# Substitutions in a minibinder against Q9ZU90

The target was the protein with UniProt accession Q9ZU90.

Target sequence: MKTELEEEEEEEWRSVHEVLLIVLPYLHSLFELLSMIRVSRSLRDAIRDETALWTKLVIEPPLSSRLTDDILSEFSSKSAGKLKTLILRQCLMVTNKGLRRVVDANPLITKIIVPGCSGLTPEGIMECVESLSKNNHKLETLHINGVNGFTKQHLSALYTYLSSEGTIDLEVCPKCDEVRMIPSCSRESCNQKQRKCRGCWLCIPRCAECAVCLVGSDTESQEAACGNDDVLCLECWLVLPKCRFCNKPYCTNHSSRRHEIAITDAASRPSFECEACYYRAGTNPYEVDYQI

Starting minibinder sequence: TDQERINDYMQEANELQDEGNYELAVLAFFLAIFISREHNDKTMVAQIYNRLATLFSQMGNHELAIWWYRFALDVATELGDQETIQDVRDELERIKSQHE

In silico complex, binder last:
Amino acid sequence: MKTELEEEEEEEWRSVHEVLLIVLPYLHSLFELLSMIRVSRSLRDAIRDETALWTKLVIEPPLSSRLTDDILSEFSSKSAGKLKTLILRQCLMVTNKGLRRVVDANPLITKIIVPGCSGLTPEGIMECVESLSKNNHKLETLHINGVNGFTKQHLSALYTYLSSEGTIDLEVCPKCDEVRMIPSCSRESCNQKQRKCRGCWLCIPRCAECAVCLVGSDTESQEAACGNDDVLCLECWLVLPKCRFCNKPYCTNHSSRRHEIAITDAASRPSFECEACYYRAGTNPYEVDYQI
Amino acid sequence: TDQERINDYMQEANELQDEGNYELAVLAFFLAIFISREHNDKTMVAQIYNRLATLFSQMGNHELAIWWYRFALDVATELGDQETIQDVRDELERIKSQHE
């Protein structure tokens, strides 16, 4: 017979566990899990015992900038071979070896989503996908945008390892005939005639924030602070914060480049200085000297 | 409504944090974050990130506190929210001075 203290502990555990089950559908990233395991021994134990939490491993910025192959291996080991979904966003320090170790340890993976992982190669991806195809296992999703060097031959071979409804986020660009990501465009005119803006980032000018195409005489493009001729659609330009001096915004992906301007008044509007204006040596934010 | 749910979770989380029930406070903050993300309420997301950072600082986990403050700073910078930016910077500096 359990004591009142043992019953109270079990009820507290069940209560925390019950709330954790409510949170489960919303858990997205490894950092959120790591944060929760640091709260208490009770929560750590509940998370460790909840197998469903470890079928998905998501690592994205800012944590992704610190992810090495050894750290990736350490985190993936917590799934105990039951990982089904691996998402690594912009993990520049992950190599083919690191990915292969995770794949070899987790034969049930059906989704590999590694956008911007430029330390990976087509050959490394092929080896991982081929290894997963053993025992009639079928990969459902392969997102590899940002891995350089994919050819039509690579793409054709990858599709032999996917399920019949499986997807790859690369395709042959109809404009340049290279294997590229072709973004979706949410413009109404493009949804009805997809052929008009169907092309990769190099072939079709697009908003740096939302990827809508900027072709045609009825589209406006606005200059972004991001550089490299990045442009924005008017809608994104209107809602993004602007540099105090040049009135150009960064897209969300480049927002870390902002140089904050000290607040002189609590009622002042938020403001920042872009890198171009910041490095314009000695520029006075209140006045600009012109020709003397 | 989802805005009422966010507010309820935030109030519950703050009360649980004040009581020292960090287990349920963290979970309530995450529920508020997830709803806020679905509605693209980045102002609320930055506030919740700041609250999570404060919670971990209260628990003595300064490494996690710094990371959650950095997340709050990133979102506040995206929004141009100078008040939040300054508050987060002040907290980060306080932690550095304590942590040596």

All structures and binding changes were computed predictions, not measurements.

## Trial 1: A28M and Q86E

Neither binder A28 (helix 2) nor Q86 (helix 5) had a stable target contact. Compared with the starting design, A28M with Q86E was predicted to roughly preserve affinity, so the start remained the template, meaning the best design so far. M28 grazed target V19 and binder L27 reached target V16, but E86 found no partner, suggesting that little had been added.

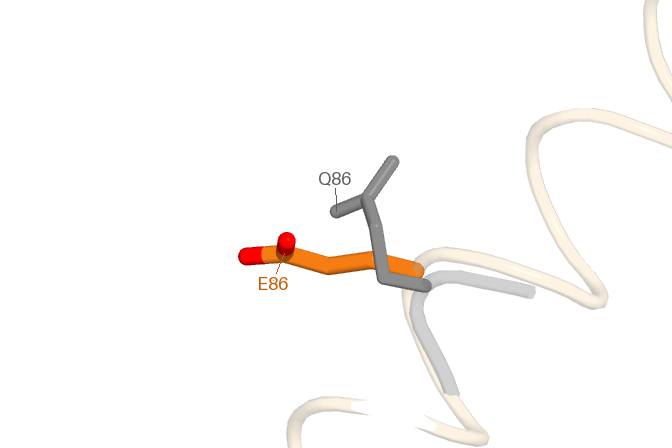
Q86E, with the old side chain gray and the new one orange; target residues, blue in close-ups, were too distant to be drawn. Here and below, any dashes link polar atoms that lie close in one sampled model; the text follows the consensus of the predictions, so the two can differ.

## Trial 2: L31M and Q82Y

Binder L31 (helix 2) lay against target V23 and Y26, while Q82 (helix 5) touched target I263 and P270 and hydrogen-bonded to the S271 backbone. With L31M and Q82Y, predicted binding stayed about level, and the template was retained. M31 kept only target V23, and Y82 rested on target P270 and S271 without the hydrogen bond. Contacts seemed to have been exchanged for others of similar value.

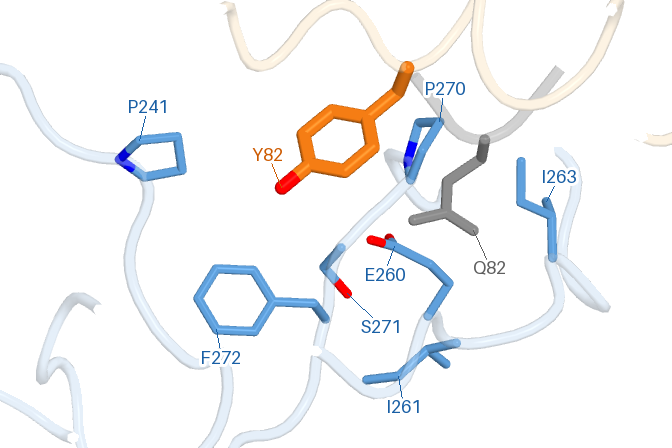
Q82Y among target residues including I263, P270 and S271.

## Trial 3: A28M and I33M

Binder A28 and I33, both in helix 2, lacked persistent target contacts. The A28M and I33M substitutions slightly enhanced predicted affinity and were carried forward. M28 settled against target V19, M33 brushed target E32, and binder T77 gained a hydrogen bond to target E260. The longer side chains may have extended the interface, although A28M had brought no gain alongside Q86E.

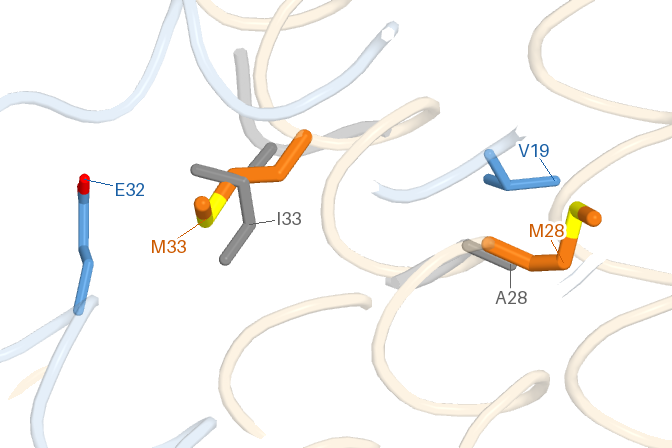
A28M and I33M with target V19 and E32.

## Trial 4: M33I and L52M

Binder M33 only skimmed target E32, and L52 (helix 3) had no lasting contact. The M33I/L52M form was modelled to grip the target about as tightly as the template and was not adopted. Neither new residue engaged the target. Binder helix 4 gained contacts with target Y290 and I292, possibly offsetting losses at target V23 and E260.

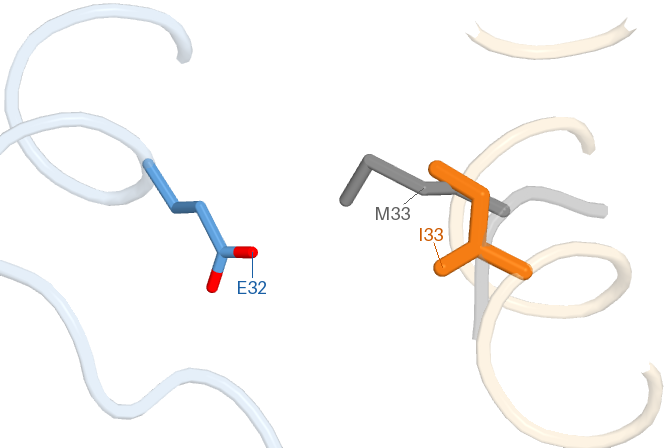
M33I near target E32.

## Trial 5: M33L

Binder M33, with its marginal contact to target E32, was changed alone to leucine. The M33L variant's computed affinity was higher, and it became the template. L33 also only grazed E32. Binder W68 gained contact with that residue, but polar links to target R66 and E260 disappeared, so the contacts did not explain the gain. Leucine, which suits helices well, may have improved the binder's own packing.

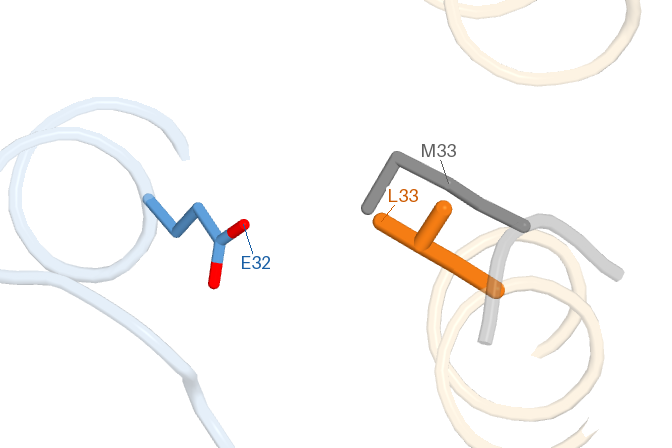
M33L near target E32.

## Trial 6: L33I and L64I

Binder L33 brushed target E32, and L64 (helix 4) sat against target F31, S35 and R38. In the prediction, the L33I/L64I mutant looked like a step backward, and it was set aside. I33 lost target E32 and I64 lost target F31, although binder N61 gained a hydrogen bond to the target R38 backbone. Isoleucine branches near the backbone and may have fitted either helical site less well.

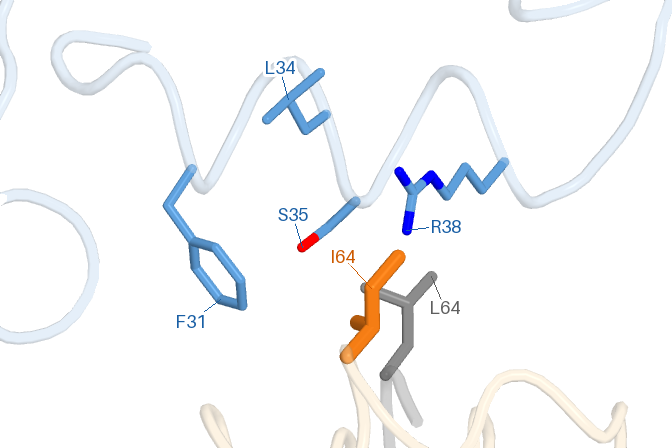
L64I with target F31, L34, S35 and R38.

## Trial 7: L33I and Q86F

Binder L33 lay just within reach of target E32, whereas Q86 had no regular partner. L33I with Q86F was predicted to reduce affinity, though with some uncertainty, and the template stood. Neither replacement made a stable contact, and the salt bridge from binder R89 to target E260 was lost. The aromatic ring apparently offered nothing in compensation.

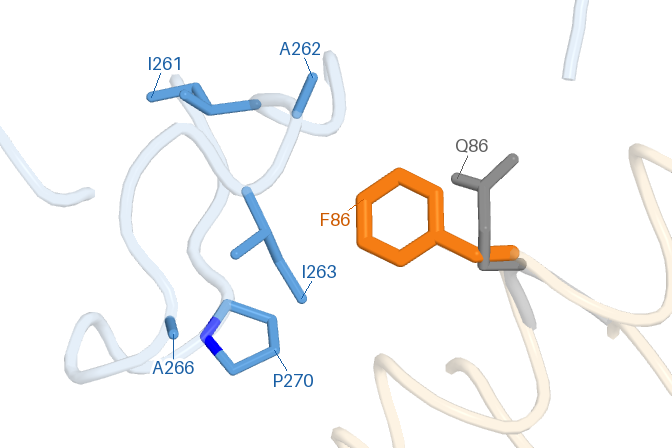
Q86F near target I261, A262, I263, A266 and P270.

## Trial 8: W67Y and K96E

Binder W67 (helix 4) rested on target F31 and P62, while K96 (helix 5) was outside the interface. Computed binding stayed essentially unchanged with W67Y and K96E, and neither was kept. Y67 held the same partners and E96 had none, suggesting that a smaller aromatic ring could cover this patch adequately.

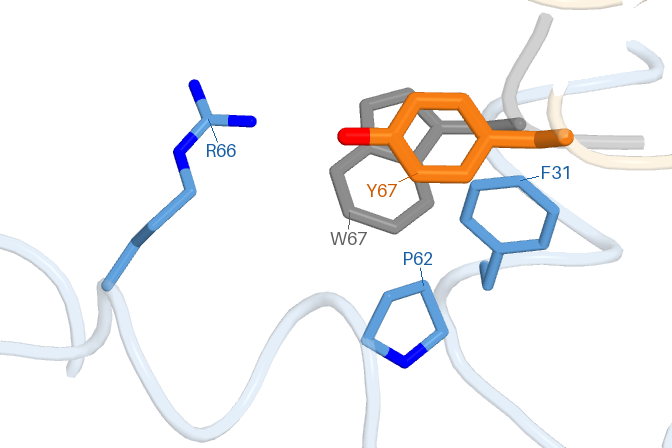
W67Y with target F31, P62 and R66.

## Trial 9: L33I and T77D

Binder L33 and T77 (helix 4) made glancing contacts with target E32 and R258, respectively. The L33I and T77D substitutions were together about neutral for predicted affinity, leaving the template unchanged. I33 lost its contact, while D77 formed a salt bridge with target R258. That charge pair may have balanced a cost of isoleucine, but the effects were not separated.

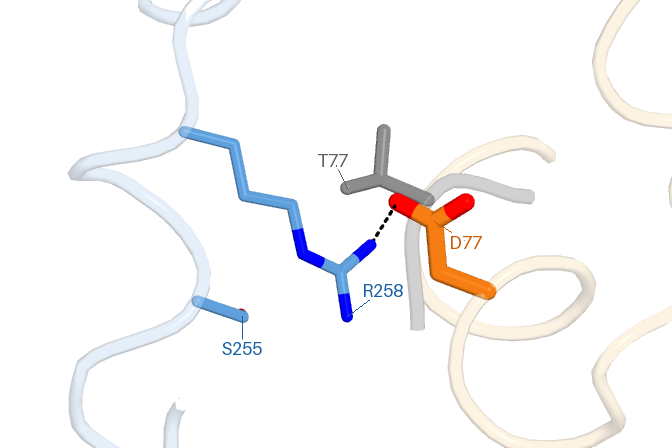
T77D with target S255 and R258.

## Trial 10: F30M and L33I

Binder F30 (helix 2) spanned target V23, L27, E32 and M36, and binder L33 skimmed E32. The F30M/L33I form was predicted to grip the target less tightly and was discarded. M30 retained target E32 and M36 but lost V23 and L27, and I33 touched nothing consistently. Methionine probably filled this hydrophobic site less fully than a ring, although L33I may have shared responsibility.

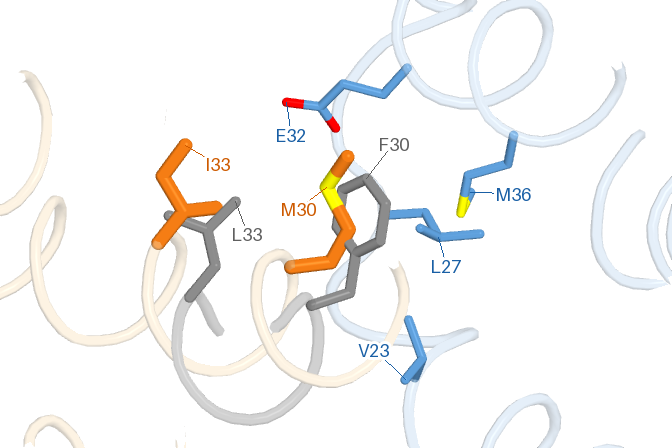
F30M and L33I with target V23, L27, E32 and M36.

## Trial 11: M59L, N61E and W67Y

Binder M59 (helix 3) contacted target V39, loop residue N61 grazed target R38, and W67 covered target F31 and P62. The M59L/N61E/W67Y variant's modelled affinity was higher, and all three substitutions entered the template. L59 and Y67 kept their predecessors' partners, while E61 lay along target R38 and formed a salt bridge with it. This charge pairing was a plausible contributor, but no variant isolated it.

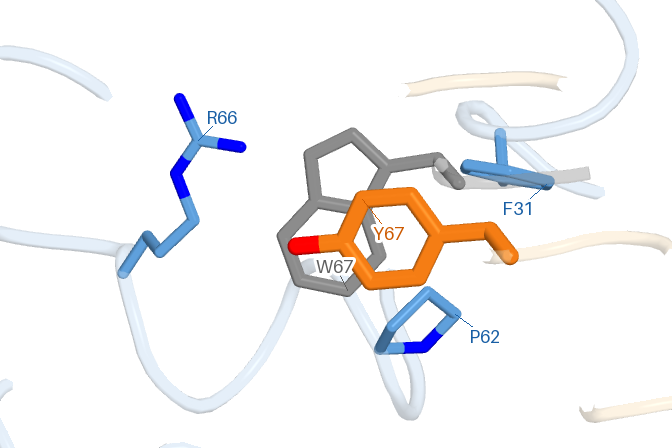
W67Y beside target F31, P62 and R66.

## Trial 12: F34K, E61Q and T77E

Binder F34 (helix 2) touched target Y26 and L27, E61 paired with target R38, and T77 lay against target P241. The F34K/E61Q/T77E mutant looked about even with the template in the prediction and was not retained. In a shifted pose, K34 kept target Y26, Q61 hydrogen-bonded to target R38, and E77 made backbone hydrogen bonds with target S255 and R258. These bonds may have compensated for the lost ring and salt bridge.

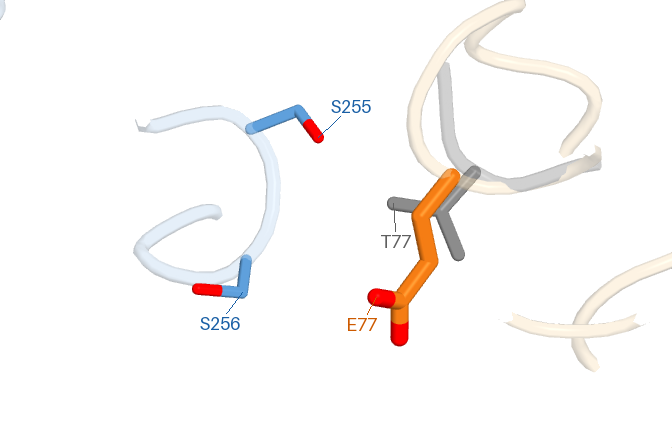
T77E near target S255 and S256, with the old binder superposed on the new pose.

## Trial 13: L24V, E61W and Y67V

Binder L24 (helix 2) contacted target V16, E61 was salt-bridged to target R38, and Y67 met target F31 and P62. Together, L24V, E61W and Y67V were predicted to roughly preserve affinity, and the template was kept. V24 made only glancing contacts, and V67 retained just target F31. W61 lay against target R38 and hydrogen-bonded to its backbone, perhaps making up for the valines' shorter reach.

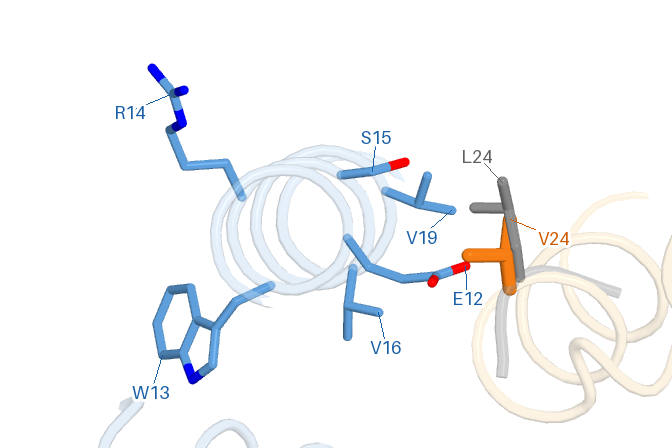
L24V with target residues including E12, S15, V16 and V19.

## Trial 14: L64F, R70Q and K96E

Binder L64 touched target F31, S35 and R38, whereas R70 (helix 4) and K96 had no stable partners. The L64F, R70Q and K96E substitutions slightly enhanced computed affinity and were carried forward. F64 added target L34 to the existing contacts, binder E23 reached target L43, and Q70 and E96 remained unengaged. The larger ring may have filled its site better, though the charge changes could also have mattered.

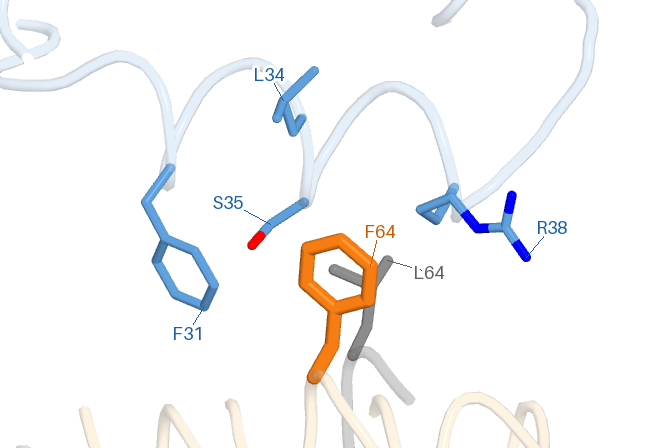
L64F with target F31, L34, S35 and R38.

## Trial 15: L24T, F56T and W68Y

Binder L24 touched target V16 and V19, and F56 (helix 3) touched target S35 and V39. Binder W68 (helix 4) met target F31 and hydrogen-bonded to S35. The L24T/F56T/W68Y form was expected to hold the target less tightly and was dropped. Y68 preserved the tryptophan's interactions, but T56 lost contact and T24 turned to target W13. Reduced hydrophobic coverage of the target's valines was a likely cause.

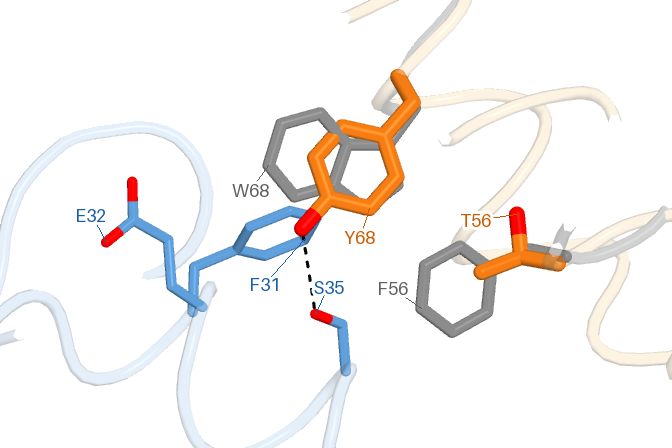
W68Y and F56T with target F31, E32 and S35.

## Trial 16: F64L and Y67W

Binder F64 contacted target F31, L34, S35 and R38, while Y67 covered target F31 and P62 and hydrogen-bonded to R66. The F64L/Y67W variant's predicted affinity was lower, so the template stood. L64 lost target L34 and S35, and W67 lost the hydrogen bond. Since tryptophan and tyrosine had seemed interchangeable in trial 8, the smaller residue at 64 may have mattered more.

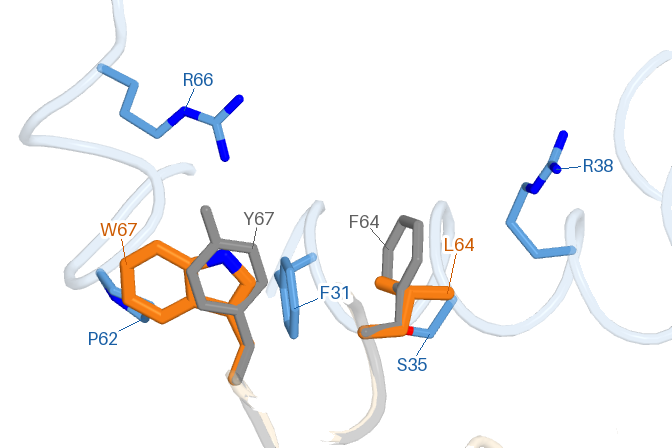
F64L and Y67W with target F31, S35, R38, P62 and R66.

## Trial 17: L24T, R37N and Y67R

Binder L24 lay on target V16 and V19, R37 (helix 2) formed a salt bridge with target E32, and Y67 engaged target F31, P62 and R66. As modelled, the L24T/R37N/Y67R mutant looked like a large step backward, and it was rejected. T24 and N37 had no stable contacts, and R67 kept target F31 but brought positive charge close to target R66. Lost packing, a broken salt bridge and repulsion plausibly acted together.

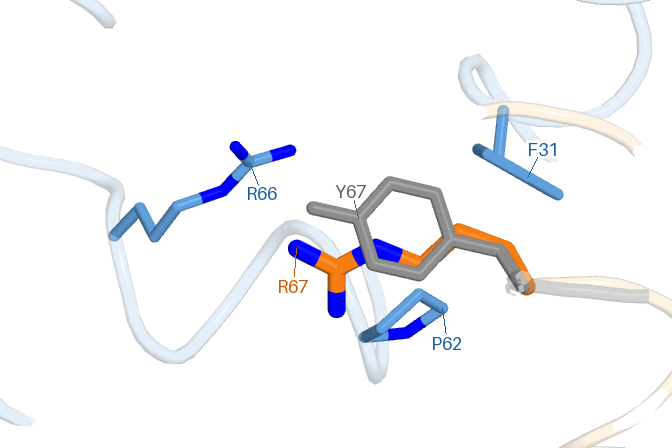
Y67R with target F31, P62 and R66.

## Trial 18: R5E, L16Q and F71L

Binder R5 and L16 (helix 1) lacked lasting target contacts, while F71 (helix 4) touched target F31 and P62. R5E, L16Q and F71L were together predicted to enhance affinity slightly and were adopted. L71 kept both partners, and E5 and Q16 had none. Binder L31, Y67 and I85 gained contacts with target V19, L63 and E260, respectively, so the benefit may have come from subtly closer seating.

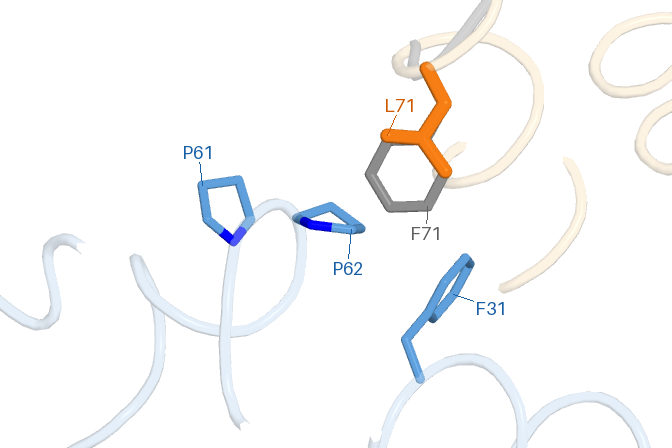
F71L with target F31, P61 and P62.

## Final design

The design from trial 18 was the best overall, with a confidently modelled interface and far better predicted binding than the start. It carried R5E, L16Q, A28M, I33L, M59L, N61E, L64F, W67Y, R70Q, F71L and K96E.

Final sequence: TDQEEINDYMQEANEQQDEGNYELAVLMFFLALFISREHNDKTMVAQIYNRLATLFSQLGEHEFAIYWYQLALDVATELGDQETIQDVRDELERIESQHE

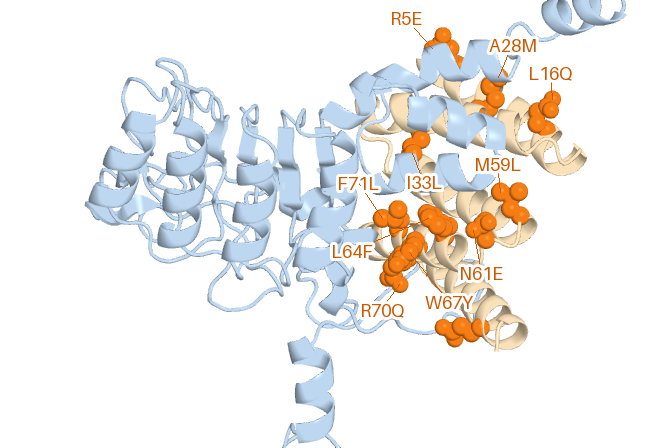
The final complex, with the target pale blue, the binder pale orange and side chains differing from the start as orange spheres.

## What the predictions favored

The predictions favored a broad hydrophobic face. On binder helix 2, L24, L27, F30, L31 and F34 covered the target surface formed by V16, V19, V23, L27 and M36, while binder V26, F56 and L59 met target V39. On helix 4, F64, Y67, W68 and L71 surrounded target F31. The preferred combination had aromatic rings at 64 and 67 and a hydrogen-bonding aromatic at 68 for target S35, whereas leucine sufficed at 71. Leucine was also favored at binder position 33 despite minimal contact, and was the only substitution tested alone.

Around this face, the favored design matched charges: binder R37 with target E32, binder E61 with target R38, and binder E63 with target R66. Binder positions 34, 61 and 77 tolerated quite different side chains, at least in the combinations tried.

The predictions argued against isoleucine at binder positions 33 and 64, methionine at 30, threonine at 24 and 56, losing the positive charge at 37, and placing arginine at 67 beside target R66. Each of these cautions came from combined substitutions, so their individual costs remained uncertain.